The target is a PPE family protein from Mycobacteriaceae.

Target sequence: MRTPALLAMASTIDDLTAPAELVAAPQGPYRHSELAVWEALTQSLLEYPRIWGSVEEGAMVLGEEVDELWEDVRANRIGHARREAAQVGAMAIRFIADLYNPVGPAGDRCRAAMAEQRAVRAAVGPPQRVLSSSHEGFGFLRREYDALWSAVRFEDPARPAAARVAGMAVRFIAEIANESPVLGRVP

Starting binder sequence: MRRRSDFTEAEVDALDDFLLDRLFDSLIEATNLAESGRISAEEAARIMAQQRREVMARFEELRR

All structures and effects described here are computed, and none comes from a binding measurement.

Predicted annotation for binder mutations N32K+R58F+R64S: strongly affinity-reducing. No reliable pose emerges, so the starting design remains the template, the best design so far. Its Asn32 rests against target Pro105 and hydrogen-bonds to target Asp108 and the Gly107 backbone. A long lysine probably cannot reproduce that geometry. The other two positions have no stable contacts, though their effects are not isolated.

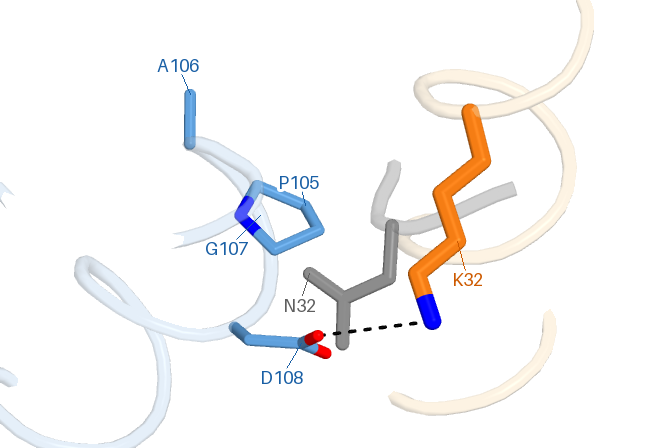
N32K beside target Pro105 to Asp108, with the old side chain gray, the new one orange and target residues blue. Dashes in these pictures mark polar contacts in a single prediction; the text goes by what most predictions agree on, which may be fewer bonds.

The R3N+F7L+D16E variant is predicted to bind about as well as the template, which stays. Binder Asp16 hydrogen-bonds to target His32, whereas the longer Glu16 only grazes it. Position 3 stays unengaged, and Leu7 brushes target Leu16. The shifted pose adds packing on target Pro26 and Leu46, possibly offsetting the lost bond.

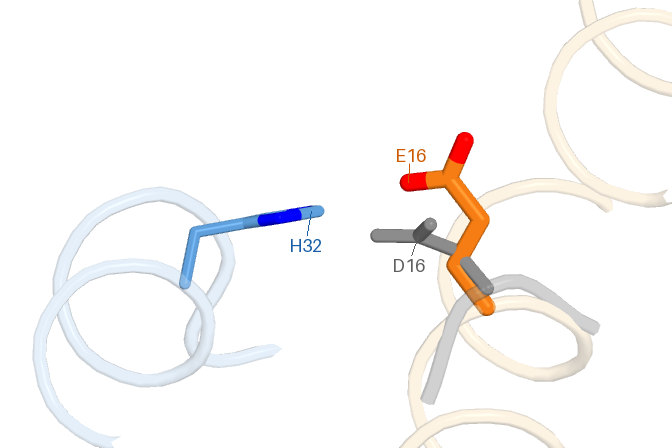
D16E beside target His32.

Scoring D17E+F24L+A41R suggests better binding, and this variant becomes the template. Binder Glu17 keeps the salt bridge to target Arg31 and also reaches the Gln27 backbone. Leu24 retains only target Trp38 among phenylalanine's packing partners. Arg41 hydrogen-bonds to the backbone of target Leu46, which alanine hardly reaches. Either new bond may help, as may added packing on target Ile13 and Asp14.

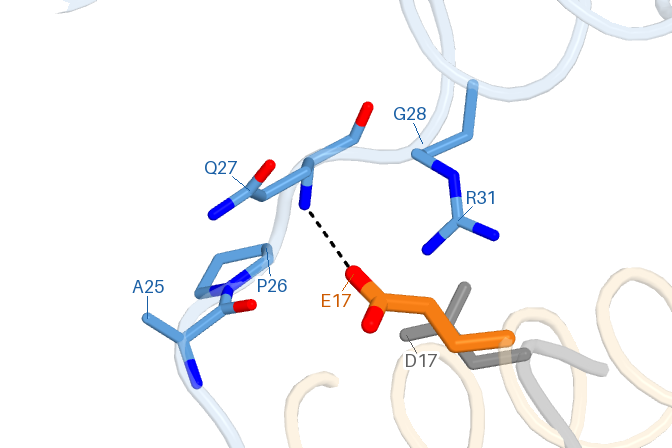
D17E with target Ala25 to Gly28 and Arg31.

Predicted annotation for M1L+L20F+E35K: strongly affinity-reducing. Binder Leu1 loses methionine's contact with target Asp14. The bulkier Phe20 trades target His32 for Glu34, and the displaced binder loses its salt bridge from Asp21 to target Arg31. Lys35 reverses a charge and swaps a hydrogen bond to the target Ala106 backbone for one to Pro49. Any of these could contribute.

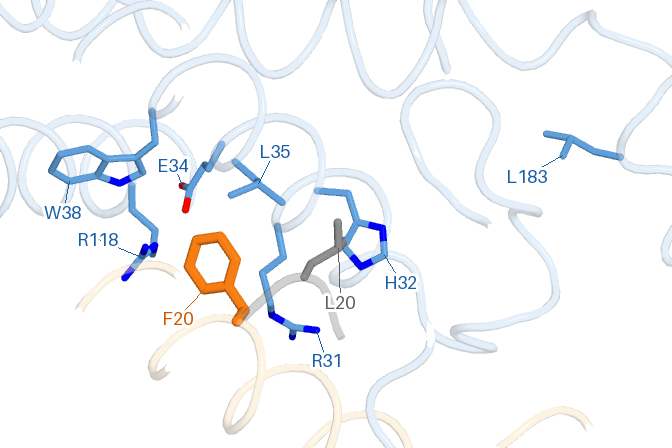
L20F among target Arg31, His32, Glu34, Leu35 and Trp38.

The M1F+E17M+L19V variant is expected to bind far less avidly than the template. Binder Met17 lies against target Gln27 and Arg31 but forms neither of glutamate's polar bonds, a plausible cause. Phe1 loses target Asp14, position 19 has no lasting contact before or after, and the hydrogen bond to target His32 disappears.

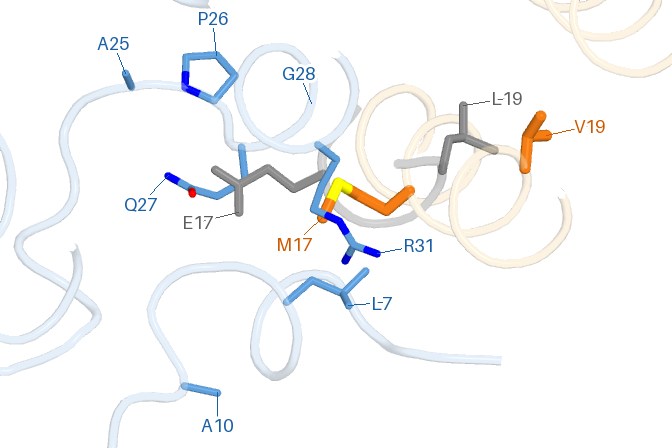
E17M and L19V with target residues including Ala10, Gln27 and Arg31.

Scoring E9Q+D25E+F59L suggests improved binding, making this the new template. Binder Glu25 preserves the salt bridge to target Arg111, Leu59 has less contact with target His32 than phenylalanine does, and position 9 remains unengaged. Contacts with target Ile13, Asp14 and Gln27 vanish as the pose moves, so the contacts do not explain the gain.

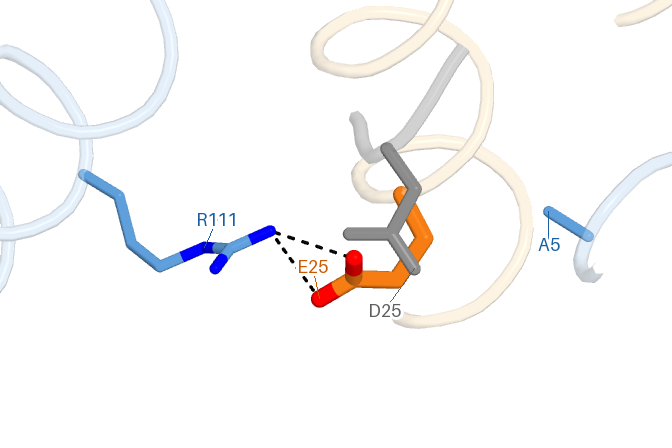
D25E with target Ala5 and Arg111.

Predicted annotation for R4E+S5N+E60A: affinity-enhancing. All three mutations are carried into the template. None of the original side chains holds the target steadily, and afterward only binder Glu4 brushes target Leu7. Alanine generally favors helices and might steady the binder's second helix, but the contacts offer no clear cause.

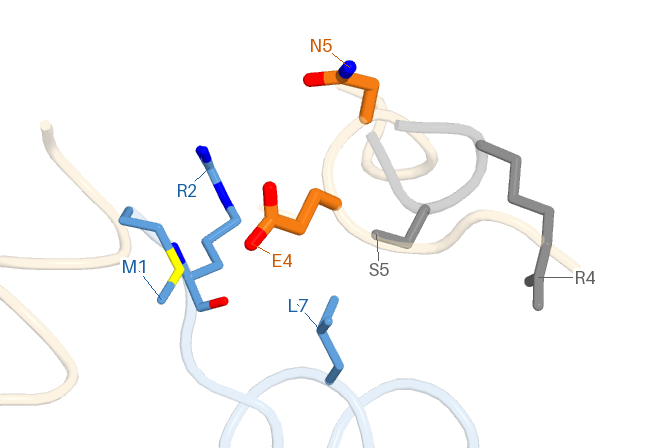
R4E and S5N near target Met1, Arg2 and Leu7, with the old binder overlaid on the new pose.

The D16Q+L27Q+I39M variant is predicted to bind much more weakly than the template. Binder Gln16 loses the hydrogen bond to target His32, and position 39 stays unengaged. Leu27 lightly touches target Leu35, Trp38, Glu39 and Thr42, while Gln27 grazes only Trp38. A polar group may suit this largely nonpolar patch poorly, and packing on target Leu45 and Leu46 is also lost.

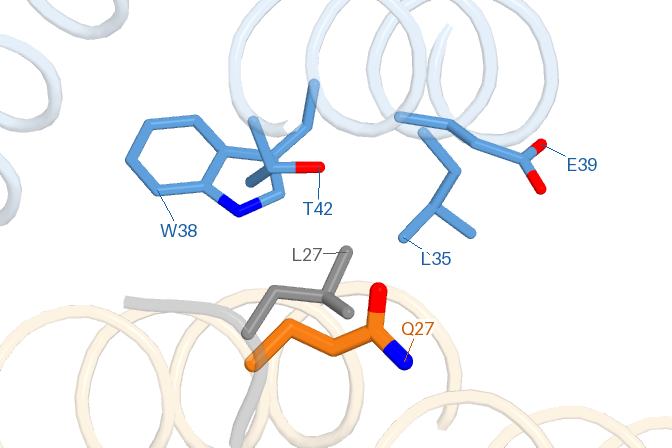
L27Q with target Leu35, Trp38, Glu39 and Thr42.

Scoring L15F+E17D+E61P suggests poorer binding. Binder Asp17 still pairs with target Arg31, but Phe15 loses leucine's packing on target Ala10, and Pro61 loses glutamate's contact with target Thr3. Proline may also disturb the second helix. The hydrogen bond to target His32 is lost too.

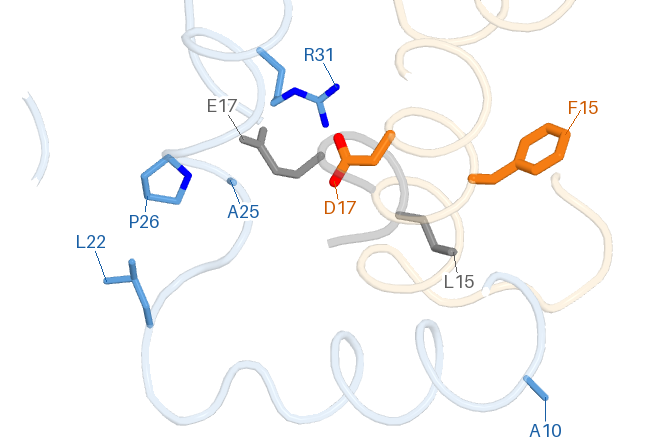
E17D and L15F with target residues including Ala10, Leu22 and Arg31.

Predicted annotation for I28W+N32M+R64I: strongly affinity-reducing. The complex cannot be modelled with confidence. In the template, binder Ile28 fits against target Trp38, Gly107 and Arg111, where tryptophan may be too large. Methionine cannot replace the side-chain hydrogen bonds of binder Asn32. Binder Arg64 has no stable contact to lose.

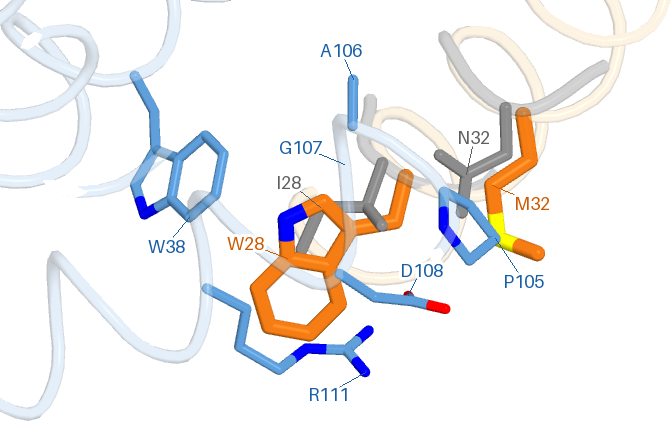
I28W and N32M overlaid on the earlier pose, with target Trp38, Pro105 to Asp108 and Arg111.

The E11Q+T31S+A45V variant is expected to bind about as avidly as the template, which is retained. Binder Ser31 lacks threonine's methyl group and only skims target Leu45. Val45, like alanine, grazes target Leu46, and Gln11 brushes target Asp14. New packing on target Arg2 and Leu6 may balance losses at Pro105 and Ala106.

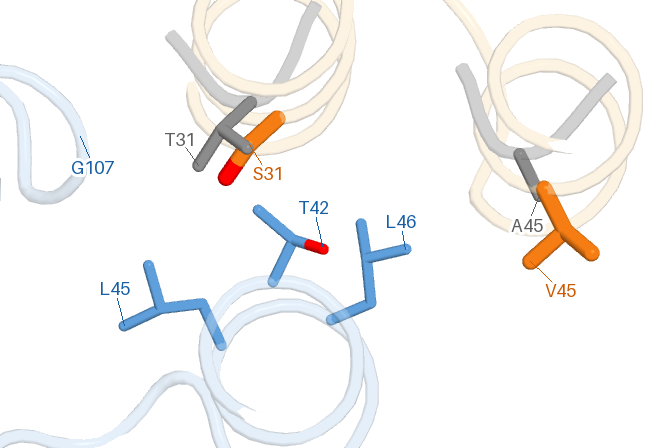
T31S and A45V with target Thr42, Leu45, Leu46 and Gly107.

Scoring R3K+F18D+I28N suggests far poorer binding. Binder Asp18 loses phenylalanine's packing on target Leu22, and Lys3 loses a faint contact with target Leu7. Asn28 gains hydrogen bonds to target Asp108 but leaves Arg111. The new bonds apparently do not make up for removing two hydrophobic side chains.

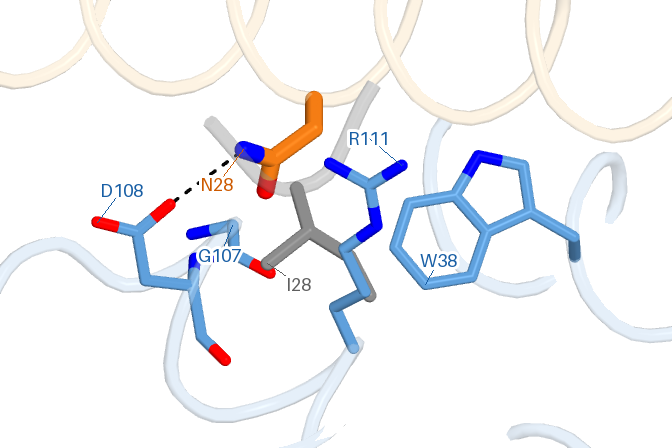
I28N with target Trp38, Gly107, Asp108 and Arg111.

Predicted annotation for F7Y+E17H+L20Y: strongly affinity-reducing. Binder His17 hydrogen-bonds to target Arg31 but supplies no negative charge. Tyr20 packs on target Arg31 and Leu35 instead of Arg31 and His32, and position 7 moves from target Leu7 to Ile13. The missing salt bridge and the bulkier ring at 20 are both plausible causes.

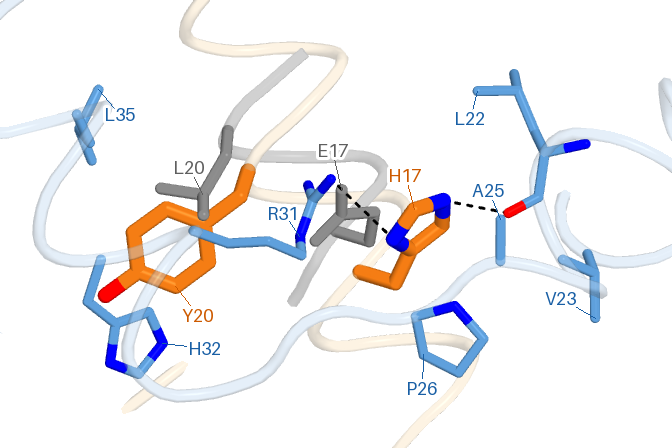
E17H and L20Y with target residues including Arg31, His32 and Leu35.

The R2M+E17W+L20E variant is predicted to bind far less avidly than the template. Binder Trp17 packs on target Leu22, Val23 and Arg31 but forfeits the salt bridge. Glu20 hydrogen-bonds to target His32, yet puts a charge against hydrophobic Leu35 and Leu183. Met2 loses a slight contact with target Leu7. The altered pose also brings binder Arg63 near target Arg185, a likely repulsion.

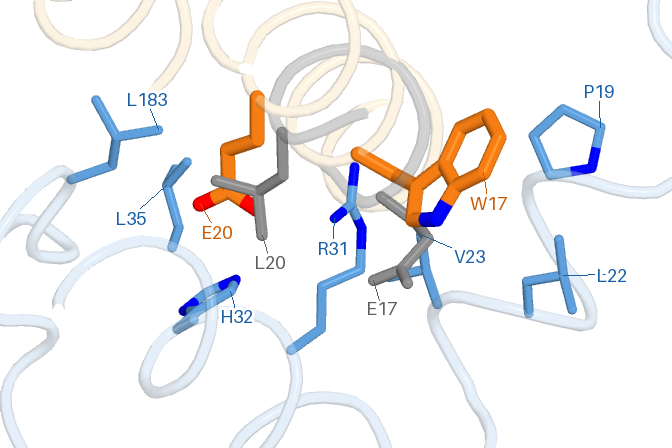
E17W and L20E with target residues including Leu22, Arg31, His32 and Leu183.

Scoring D21E+R52Y+M56I suggests weaker binding. Binder Glu21 keeps the salt bridge to target Arg31, and Ile56 picks up target Val182. Tyr52 adds packing on target Leu35 but replaces arginine's salt bridge to target Glu39 with a hydrogen bond. Binder Glu25 also parts from target Arg111, so two lost charge pairs may account for the decline.

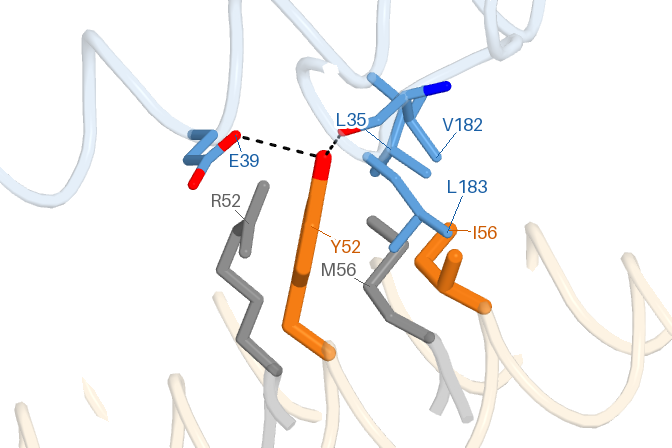
R52Y and M56I with target Leu35, Glu39, Val182 and Leu183.

Predicted annotation for D16L+L23A+T31V: strongly affinity-reducing. Binder Leu16 exchanges the hydrogen bond to target His32 for packing on Leu183. Ala23 still meets target Leu35, though with less hydrophobic surface than leucine. Val31 keeps target Leu45 and adds Thr42. The pose changes, and the contacts single out no one cause.

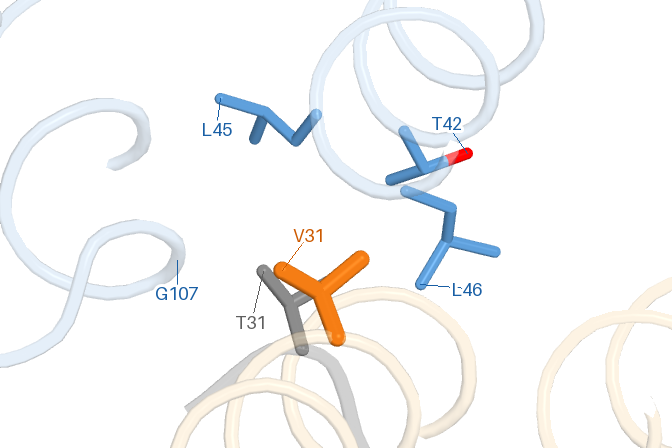
T31V with target Thr42, Leu45, Leu46 and Gly107.

The F7L+L15Y+L62N variant is expected to bind less avidly than the template. Binder Leu7 loses phenylalanine's packing on target Leu7, and Tyr15 moves from target Ala10 to Met9 and Ile13. Polar Asn62 gives up leucine's contact with target Leu6. Poorer hydrophobic fit along this target helix may be responsible, and the bond to target His32 is also lost.

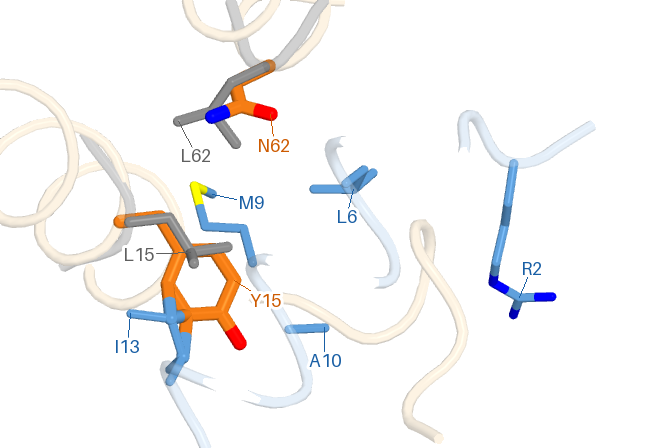
L15Y and L62N with target Arg2, Leu6, Met9, Ala10 and Ile13.

The best design overall combines D17E+F24L+A41R, E9Q+D25E+F59L and R4E+S5N+E60A. It has a confidently modelled interface and is predicted to bind far better than the starting design.

Final binder sequence: MRRENDFTQAEVDALDEFLLDRLLESLIEATNLAESGRISREEAARIMAQQRREVMARLAELRR

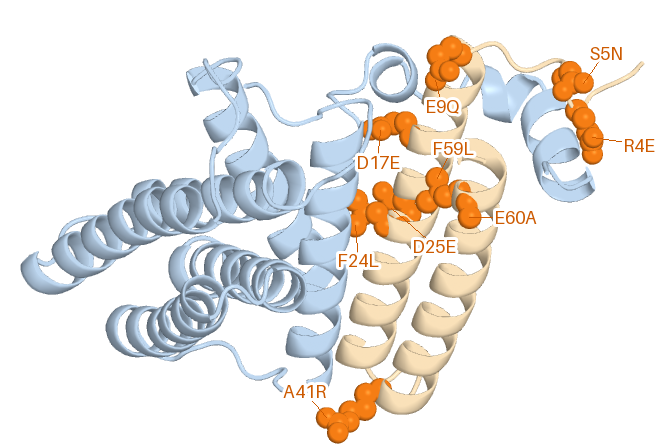
The final complex, with the target pale blue, the binder pale orange and side chains that differ from the start as orange spheres.

The predictions favor a binder that combines hydrophobic packing with matched charges, although mutations come in groups and each position's role is inferred. Acidic side chains at binder positions 17 and 21 pair with target Arg31, and one at 25 pairs with target Arg111. Binder Arg52 pairs with target Glu39. Binder Asn32 and Glu35 hydrogen-bond to the target's Pro105 to Asp108 segment, Arg41 to the target Leu46 backbone, and Asp16 to target His32, though that last bond can be lost without a net predicted cost.

The favored packing comes from medium-sized aliphatic residues: binder Leu15 on target Ala10, Leu20 on Arg31 and His32, Leu23 on Leu35, Leu24 and Ile28 on Trp38, and Leu62 on Leu6. Binder Phe18 covers target Leu22, and Met48 covers target Thr42 and Leu46. The predictions disfavor variants that remove the charge at binder position 17 or 52, replace Asn32 with a long side chain, place aromatics at 15, 20 or 28, or make 18, 20, 27, 28 or 62 polar.